# Nanobody substitutions against a Streptomyces LysR family regulator

The target is a LysR family transcriptional regulator from Streptomyces, possibly a single domain of it.

Target sequence: MELRSLRHFSALAETLNFRVAAEHLHLTQPALTRSIAALERELGVQLFDRDKRHVALTADGAELLERAGEVLADAERLPPPPRG

Starting nanobody, numbered sequentially rather than by an antibody scheme: EVQLVESGGGLVQPGGSLRLSCAASGRTKGINAMGWFRQAPGQEREFVALIFWITGITDYSDSAKGRFTISRDNAKNTVYLQMNSLKPEDTGVYFCAATVRTPGRYEYWGQGTQVTVSS

Predicted structure:
């Protein structure tokens, strides 16, 4: 699981809006959809419950969001890797 | 229970700047987003800006875009609103608000801080 996938997940999880999250991430909505689906396959769980009217976070998604906040905060405190 | 305390309001001339702060305390772990609303005399309360807690994604009203910047300091549980190029139309009481778990549902509100833009 890459940090990039966790950033994609967190943006959708907080906004619950594919268009807003995709715009923030500079992705198309299909690209964001593929990233989320790939993460769900890797983890073996459904992170979002999607019907034709709204996006909602599953219980597994809510747990991942809490952990994602911790992981991403720790990653931001690390210095950038050296160039090269 | 989340408590919100605003500061930074005041009187400023047109074209001036103010920085509002909102410190959150209590059970802040579940905060999804924090934001600012304002209410001018005789008007309904209107959205100004929000920031999502984990990602830092922001949203602004049309009147705030380009002049106001919302930011956060997660270590201090504090949100800031930098207001530049202030206009008399920006006059009003500014409220800090927070959502927990449900985007767009602001469950906690501060007391408000007065911003007056006048010659």
């Amino acid at each position: 699981m890459e940090l990039r996938s966790l950033r994609h997940f967190s943006a959708l999880a907080e906004t619950l809006n594919f268009r807003v999250a995709a715009e923030h991430l500079h992705l198309t909505q299909p690209a964001l959809t593929r990233s989320i689906a790939a993460l769900e396959r890797e983890l073996g769980v459904q992170l979002f419950d999607r019907d034709k009217r709204h996006v909602a976070l599953t219980a597994d998604g809510a747990e991942l969001l809490e952990r994602a906040g911790e992981v991403l905060a720790d990653a931001e405190r690390l210095p950038p890797p050296p160039r090269g | 229970e989340v408590q919100l305390v605003e500061s930074g309001g005041g009187l400023v001339q047109p074209g001036g700047s103010l920085r509002l702060s909102c410190a959150a305390s209590g059970r802040t772990k579940g905060i999804n987003a924090m934001g600012w609303f304002r209410q001018a005399p005789g008007q309904e309360r209107e959205f100004v800006a929000l920031i999502f807690w984990i990602t830092g994604i922001t949203d602004y009203s049309d009147s705030a875009k380009g002049r106001f910047t919302i930011s956060r300091d997660n270590a201090k549980n504090t949100v800031y609103l930098q207001m530049n190029s202030l206009k008399p139309e920006d006059t009003g009481v500014y409220f800090c608000a927070a959502t927990v778990r449900t985007p767009g549902r602001y469950e906690y509100w501060g007391q408000g801080t007065q911003v007056t833009v006048s010659s």

Every structure and effect described here comes from computational prediction, not measurement.

## Round 1: Phe52→Lys

The binder's Phe52, in CDR2, packs against target Glu14 and Thr15. Phe52→Lys is predicted to weaken binding greatly, and the starting design remains the incumbent. No reliable complex emerges. A flexible, charged chain probably cannot replace the ring's broad surface, even beside a glutamate.

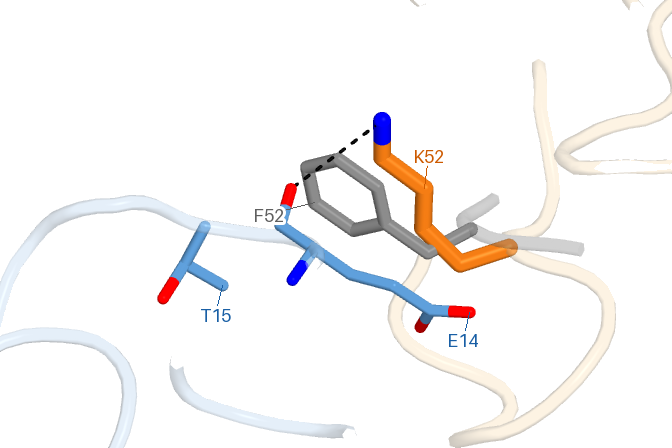
Phe52→Lys near target Glu14 and Thr15, with the old side chain gray, the new one orange and target residues blue. The close-ups each come from a single predicted structure, whose polar contacts are dashed; a bond that most other predictions lack is treated as absent in the text.

## Round 2: Ile54→Tyr

The binder's Ile54, in CDR2, rests against target Glu14, Leu65 and Gly69, and its backbone hydrogen-bonds to Glu14. With tyrosine here, the variant is expected to fall far short of the incumbent. Its placement is uncertain, perhaps because the ring is too large for the space between the target's helices.

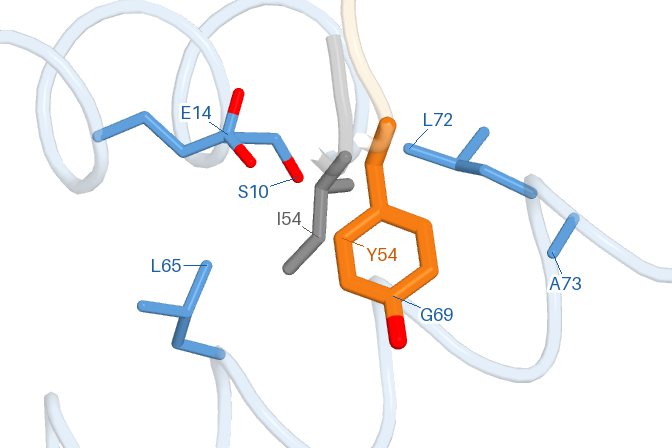
Ile54→Tyr beside target Glu14, Leu65 and Gly69.

## Round 3: Asn32→Asp and Ile57→Thr

The binder's Asn32, in CDR1, hydrogen-bonds to the backbone of target Glu14. Its Ile57, in CDR2, lies against target Ala11, Thr15 and His24. With both replaced, predicted affinity slips badly, and no dependable binding mode remains. Aspartate may be repelled by Glu14, while threonine offers less nonpolar surface; either could be responsible.

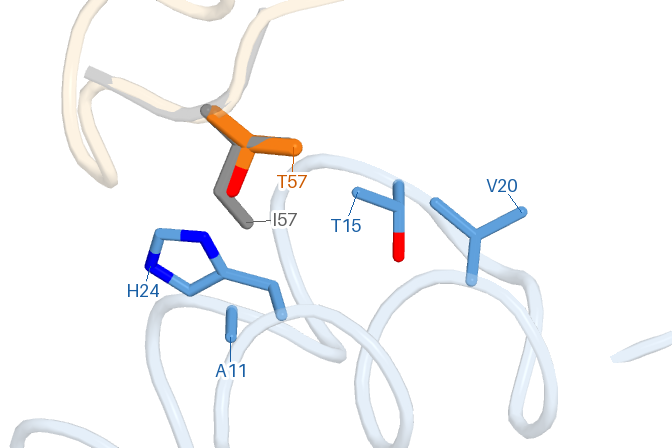
Ile57→Thr laid onto the earlier design's pose, near target Ala11, Thr15 and His24.

## Round 4: Asn32→Phe and Ile54→Ala

These substitutions replace the binder side chains that bond to the target's Glu14 backbone and reach its Leu65 and Gly69, respectively. Modelled binding drops sharply, and the pair is discarded. The model cannot settle on a complex. Phenylalanine cannot make asparagine's hydrogen bond, and alanine may leave a cavity.

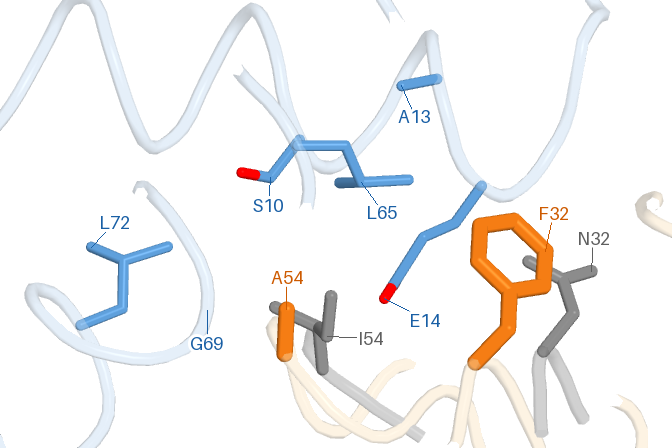
Asn32→Phe and Ile54→Ala around target Glu14, Leu65 and Gly69.

## Round 5: Trp53→Tyr

The binder's Trp53, in CDR2, hydrogen-bonds to target Glu14 through its backbone. The tyrosine form is predicted to grip about as tightly, so the incumbent stays. The backbone bond persists, suggesting that the particular ring matters little.

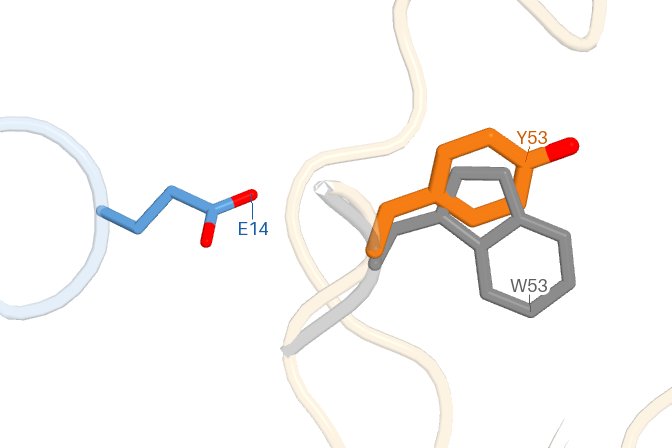
Trp53→Tyr beside target Glu14.

## Round 6: Lys29→Arg and Phe52→Tyr

The binder's Lys29, in CDR1, packs and forms a salt bridge with target Glu66, while its Phe52 covers target Glu14 and Thr15. Together the substitutions are predicted to strengthen binding, and both enter the incumbent.

Arg29 bridges to target Glu70 as well as Glu66, and Tyr52 keeps the ring's packing. Arginine's broad charged group plausibly suits the neighbouring acids, but neither substitution can be credited separately.

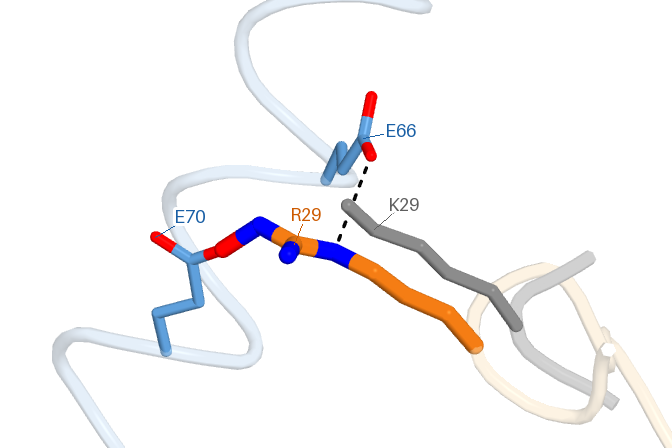
Lys29→Arg near target Glu66 and Glu70.

## Round 7: Tyr52→Lys and Pro103→Leu

The binder's Tyr52 sits on target Glu14 and Thr15, and its CDR3 residue Pro103 meets Leu16 in a target loop. This variant is expected to trail the incumbent by a wide margin. It has no convincing placement. Lysine at 52 was damaging alone in round 1, so little can be learned about leucine.

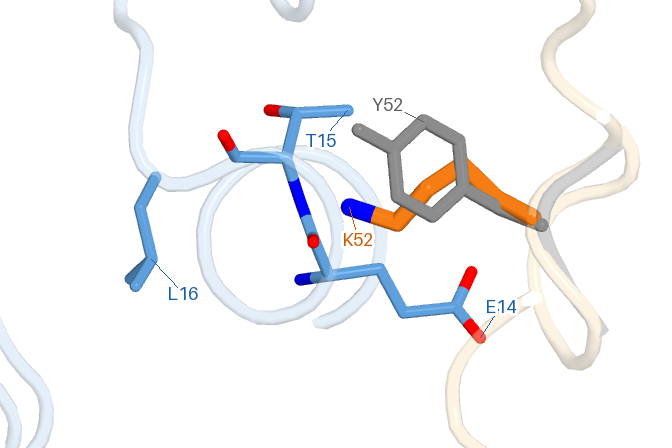
Tyr52→Lys laid onto the earlier design's pose, near target Glu14, Thr15 and Leu16.

## Round 8: Trp53→Arg and Ile57→Gln

The binder's Trp53 makes a backbone bond to target Glu14, and its Ile57 spans target Ala11, Thr15 and His24. Computed affinity declines with these substitutions, and neither is kept.

Arg53 only grazes Glu14, and Gln57 retains just His24. New packing by binder Asn32 and Thr55 on Glu14, and by Tyr52 on His24, apparently does not compensate. The lost backbone bond or reduced nonpolar packing could explain the decline.

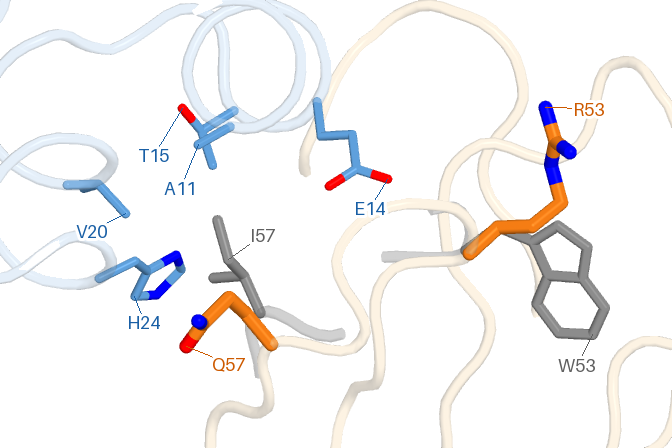
Trp53→Arg and Ile57→Gln near target Ala11, Glu14, Thr15 and His24.

## Round 9: Thr55→Gly and Pro103→Lys

The binder's Thr55, in CDR2, packs against target Ser10 and Ala11 and hydrogen-bonds to Glu14 through both backbone and side chain. Its Pro103 touches target Leu16. Predicted binding falls steeply, leaving the incumbent in place and the variant's position unresolved. Glycine removes the hydroxyl and the packing surface, while lysine brings charge to a nonpolar contact; both may contribute.

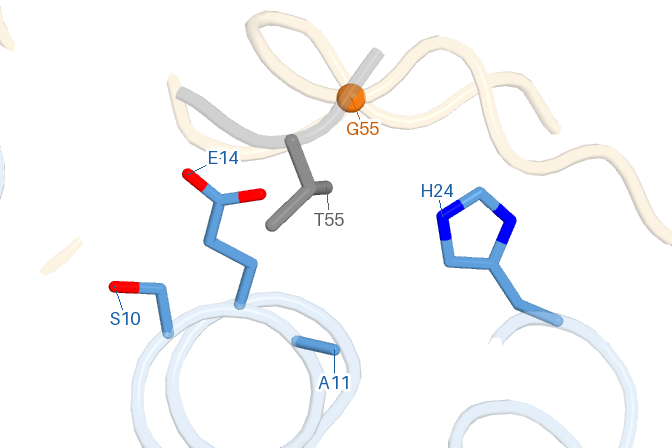
Thr55→Gly near target Ser10, Ala11 and Glu14.

## Round 10: Arg29→Asp and Tyr52→Phe

The binder's Arg29 pairs with target Glu66 and Glu70, and its Tyr52 packs against target Glu14 and Thr15. The substituted form is predicted to hold far less tightly and is dropped. No trustworthy complex results. Because the starting design accommodates Phe52, aspartate is the likely cause, placing negative charge beside acidic residues.

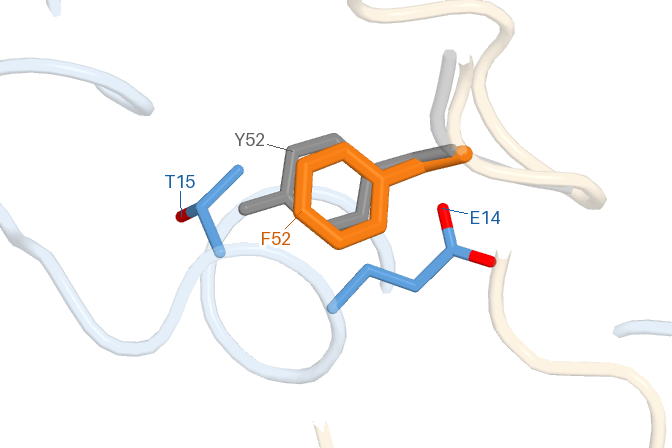
Tyr52→Phe beside target Glu14 and Thr15.

## Round 11: Gly30→Ser and Ile57→Met

The binder's Gly30, in CDR1, has no consistent target contact, whereas its Ile57 touches target Ala11, Thr15 and His24. The pair is predicted to improve binding, and both are carried forward.

Ser30 also makes no lasting contact. Met57 keeps Ala11 and His24, while binder Pro103 picks up target Thr15 and binder Thr55 gains packing against Glu14. Flexible methionine may let its neighbours settle closer, though serine could also help by restraining CDR1.

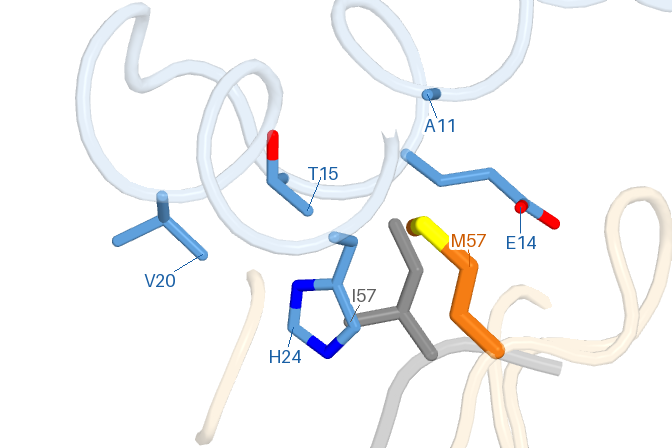
Ile57→Met among target Ala11, Thr15 and His24.

## Round 12: Asn32→Ser and Ile54→Phe

The binder's Asn32 bonds to the target's Glu14 backbone, and its Ile54 fits against target Glu14, Leu65 and Gly69. The variant is expected to bind far more weakly than the incumbent. Its orientation is uncertain. Phenylalanine may crowd the site, as tyrosine seems to, and serine may be too short for the hydrogen bond.

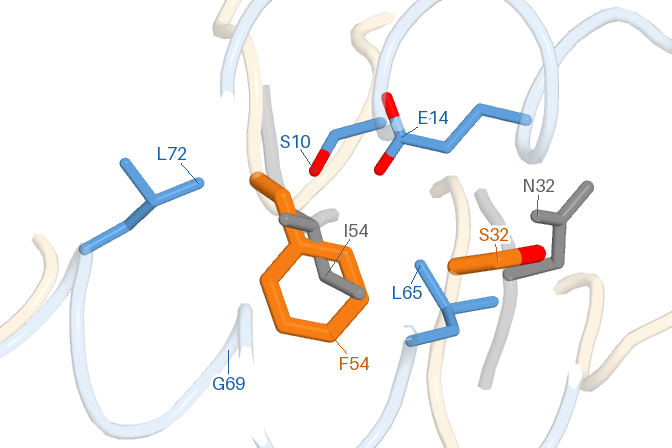
Asn32→Ser and Ile54→Phe around target Glu14, Leu65 and Gly69.

## Round 13: Trp53→Lys

The binder's Trp53 still engages target Glu14 through its backbone. With lysine here, predicted affinity climbs, and the variant becomes the incumbent.

Lys53 makes the same bond, so its contacts do not explain the gain. Longer-range attraction to the target's acids is possible, but round 8, where arginine accompanies Gln57, cautions against assuming that any positive charge helps.

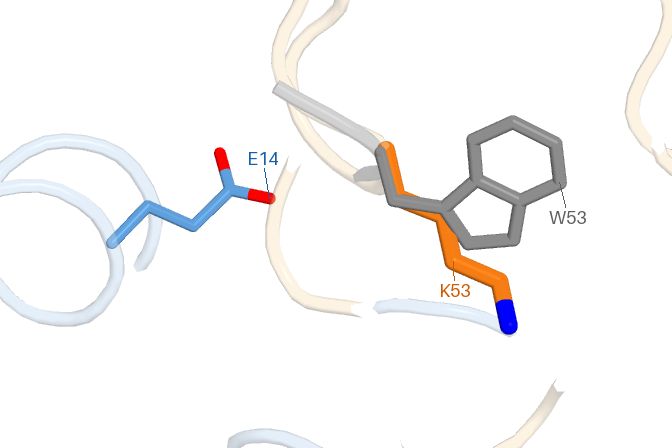
Trp53→Lys beside target Glu14.

## Round 14: Arg29→Tyr

In the current incumbent, the binder's Arg29 only brushes target Glu66. Modelled binding drops with tyrosine, so arginine stays. Tyr29 finds no stable contact. Positive charge here may help even without a persistent salt bridge, consistent with the aspartate result.

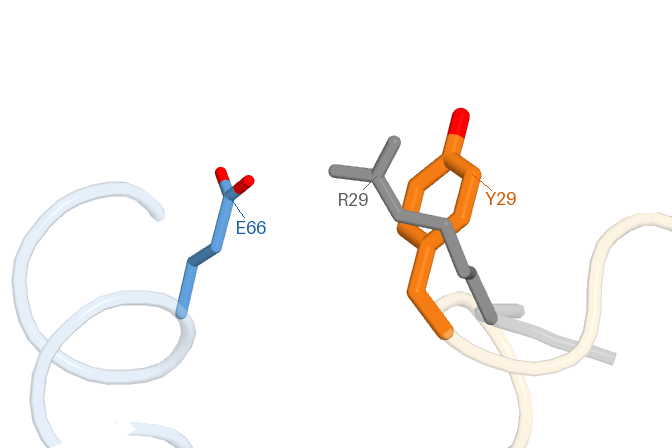
Arg29→Tyr near target Glu66.

## Round 15: Thr55→Val and Pro103→Ala

The binder's Thr55 packs against target Ser10, Ala11 and Glu14 and hydrogen-bonds to the last. Its Pro103 covers target Thr15 and Leu16. This form is predicted to grip much less tightly and is set aside, with no credible docking. Valine keeps threonine's shape without its hydroxyl, which suggests the side-chain bond matters, but losing proline's rigidity could also be responsible.

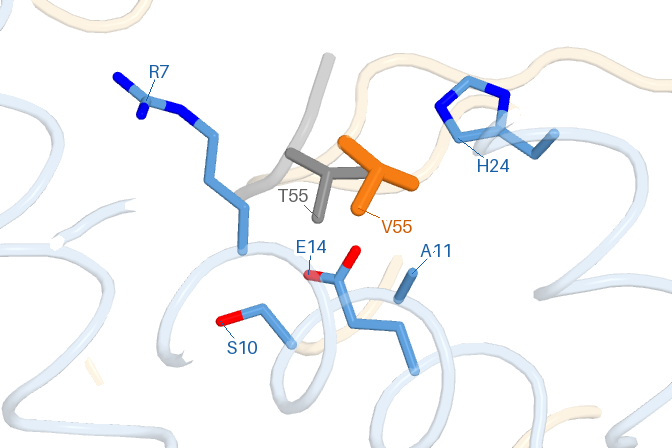
Thr55→Val near target Ser10, Ala11 and Glu14.

## Round 16: Tyr52→Arg and Ile54→Trp

The binder's Tyr52 lies on target Glu14 and Thr15. Its Ile54 packs against target Leu65 and Gly69 and bonds to Glu14 through the backbone. The substitutions are predicted to weaken binding severely, and neither is retained. The complex is poorly defined. Both echo earlier liabilities: a charged chain at 52 and a bulky ring at 54.

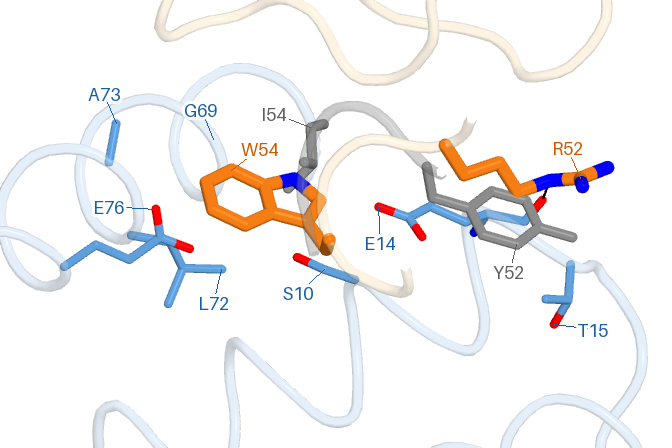
Tyr52→Arg and Ile54→Trp near target Glu14, Thr15 and Gly69.

## Round 17: Asp59→Thr and Pro103→Val

The binder's Asp59, in CDR2, hydrogen-bonds to target His24, and its Pro103 rests on target Thr15 and Leu16. The variant is expected to fall short of the incumbent.

Thr59 scarcely reaches His24, and Val103 has no regular contact. Binder Thr58 also loses its backbone bond to His24, and binder Asn32 its packing against target Glu14. The interface appears to loosen in several places, through either substitution or both.

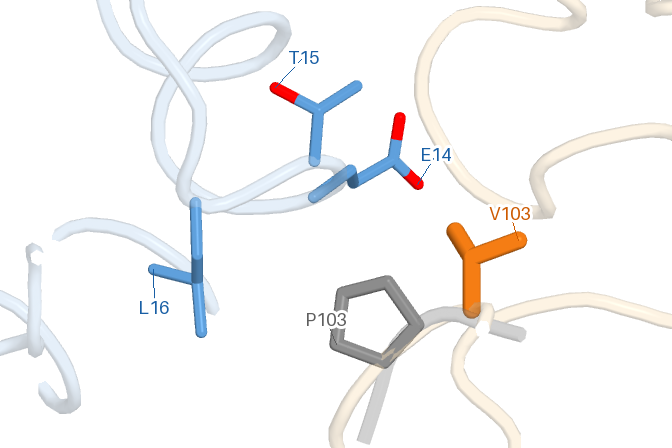
Pro103→Val near target Thr15 and Leu16.

## Round 18: Ile54→His and Thr55→His

The binder's Ile54 touches target Leu65 and Gly69, its Thr55 touches target Ser10 and Ala11, and both hydrogen-bond to target Glu14. Computed affinity plunges, and the incumbent stands. No well-supported arrangement remains, probably because polar rings fit poorly where compact, branched side chains sit.

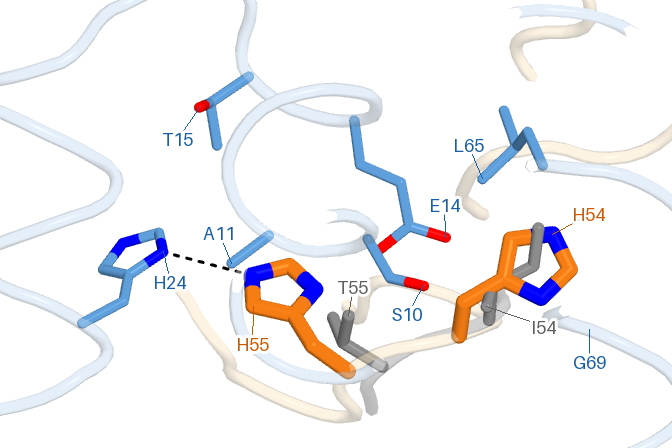
Ile54→His and Thr55→His among target Ser10, Ala11, Glu14, Leu65 and Gly69.

## The resulting design

The best design comes from round 13 and carries Lys29→Arg, Gly30→Ser, Phe52→Tyr, Trp53→Lys and Ile57→Met. It is predicted to bind far better than the starting nanobody, with moderate confidence in the modelled interface.

Final sequence: EVQLVESGGGLVQPGGSLRLSCAASGRTRSINAMGWFRQAPGQEREFVALIYKITGMTDYSDSAKGRFTISRDNAKNTVYLQMNSLKPEDTGVYFCAATVRTPGRYEYWGQGTQVTVSS

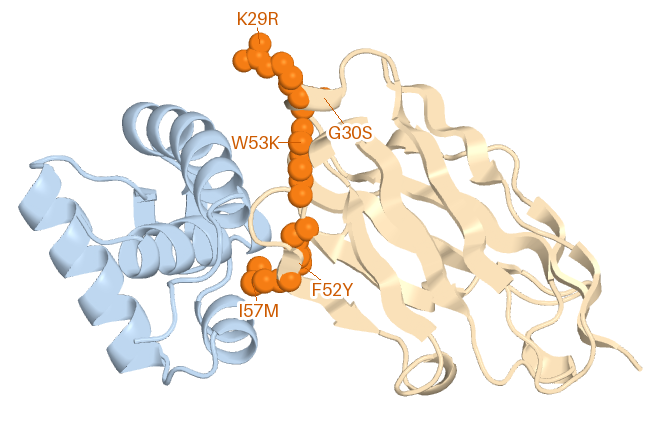
The final complex, with the target pale blue, the binder pale orange and side chains that differ from the start as orange spheres.

## What the target wants

The predictions favor a binder organized around target Glu14, which hydrogen-bonds to the backbone of binder residues 53 to 55 and to the Thr55 side chain. Binder Asn32 bonds to that glutamate's backbone. Around this core, they favor an aromatic ring at binder position 52 over target Glu14 and Thr15, isoleucine at 54 against target Leu65 and Gly69, and a nonpolar chain such as methionine at 57 against target Ala11 and His24.

Further out, the favored design keeps Pro103 on target Thr15 and Leu16, Asp59 and the Thr58 backbone bonded to target His24, and framework Arg72 paired with target Glu76, a salt bridge no round tests. Binder position 53 accepts varied side chains, with lysine predicted best, and position 29 prefers positive charge.

The predictions argue against lysine or arginine at binder position 52, rings at 54, and aspartate or tyrosine at 29. Replacing binder Asn32, Thr55, Asp59 or Pro103 also looks risky, although each is changed only alongside another substitution.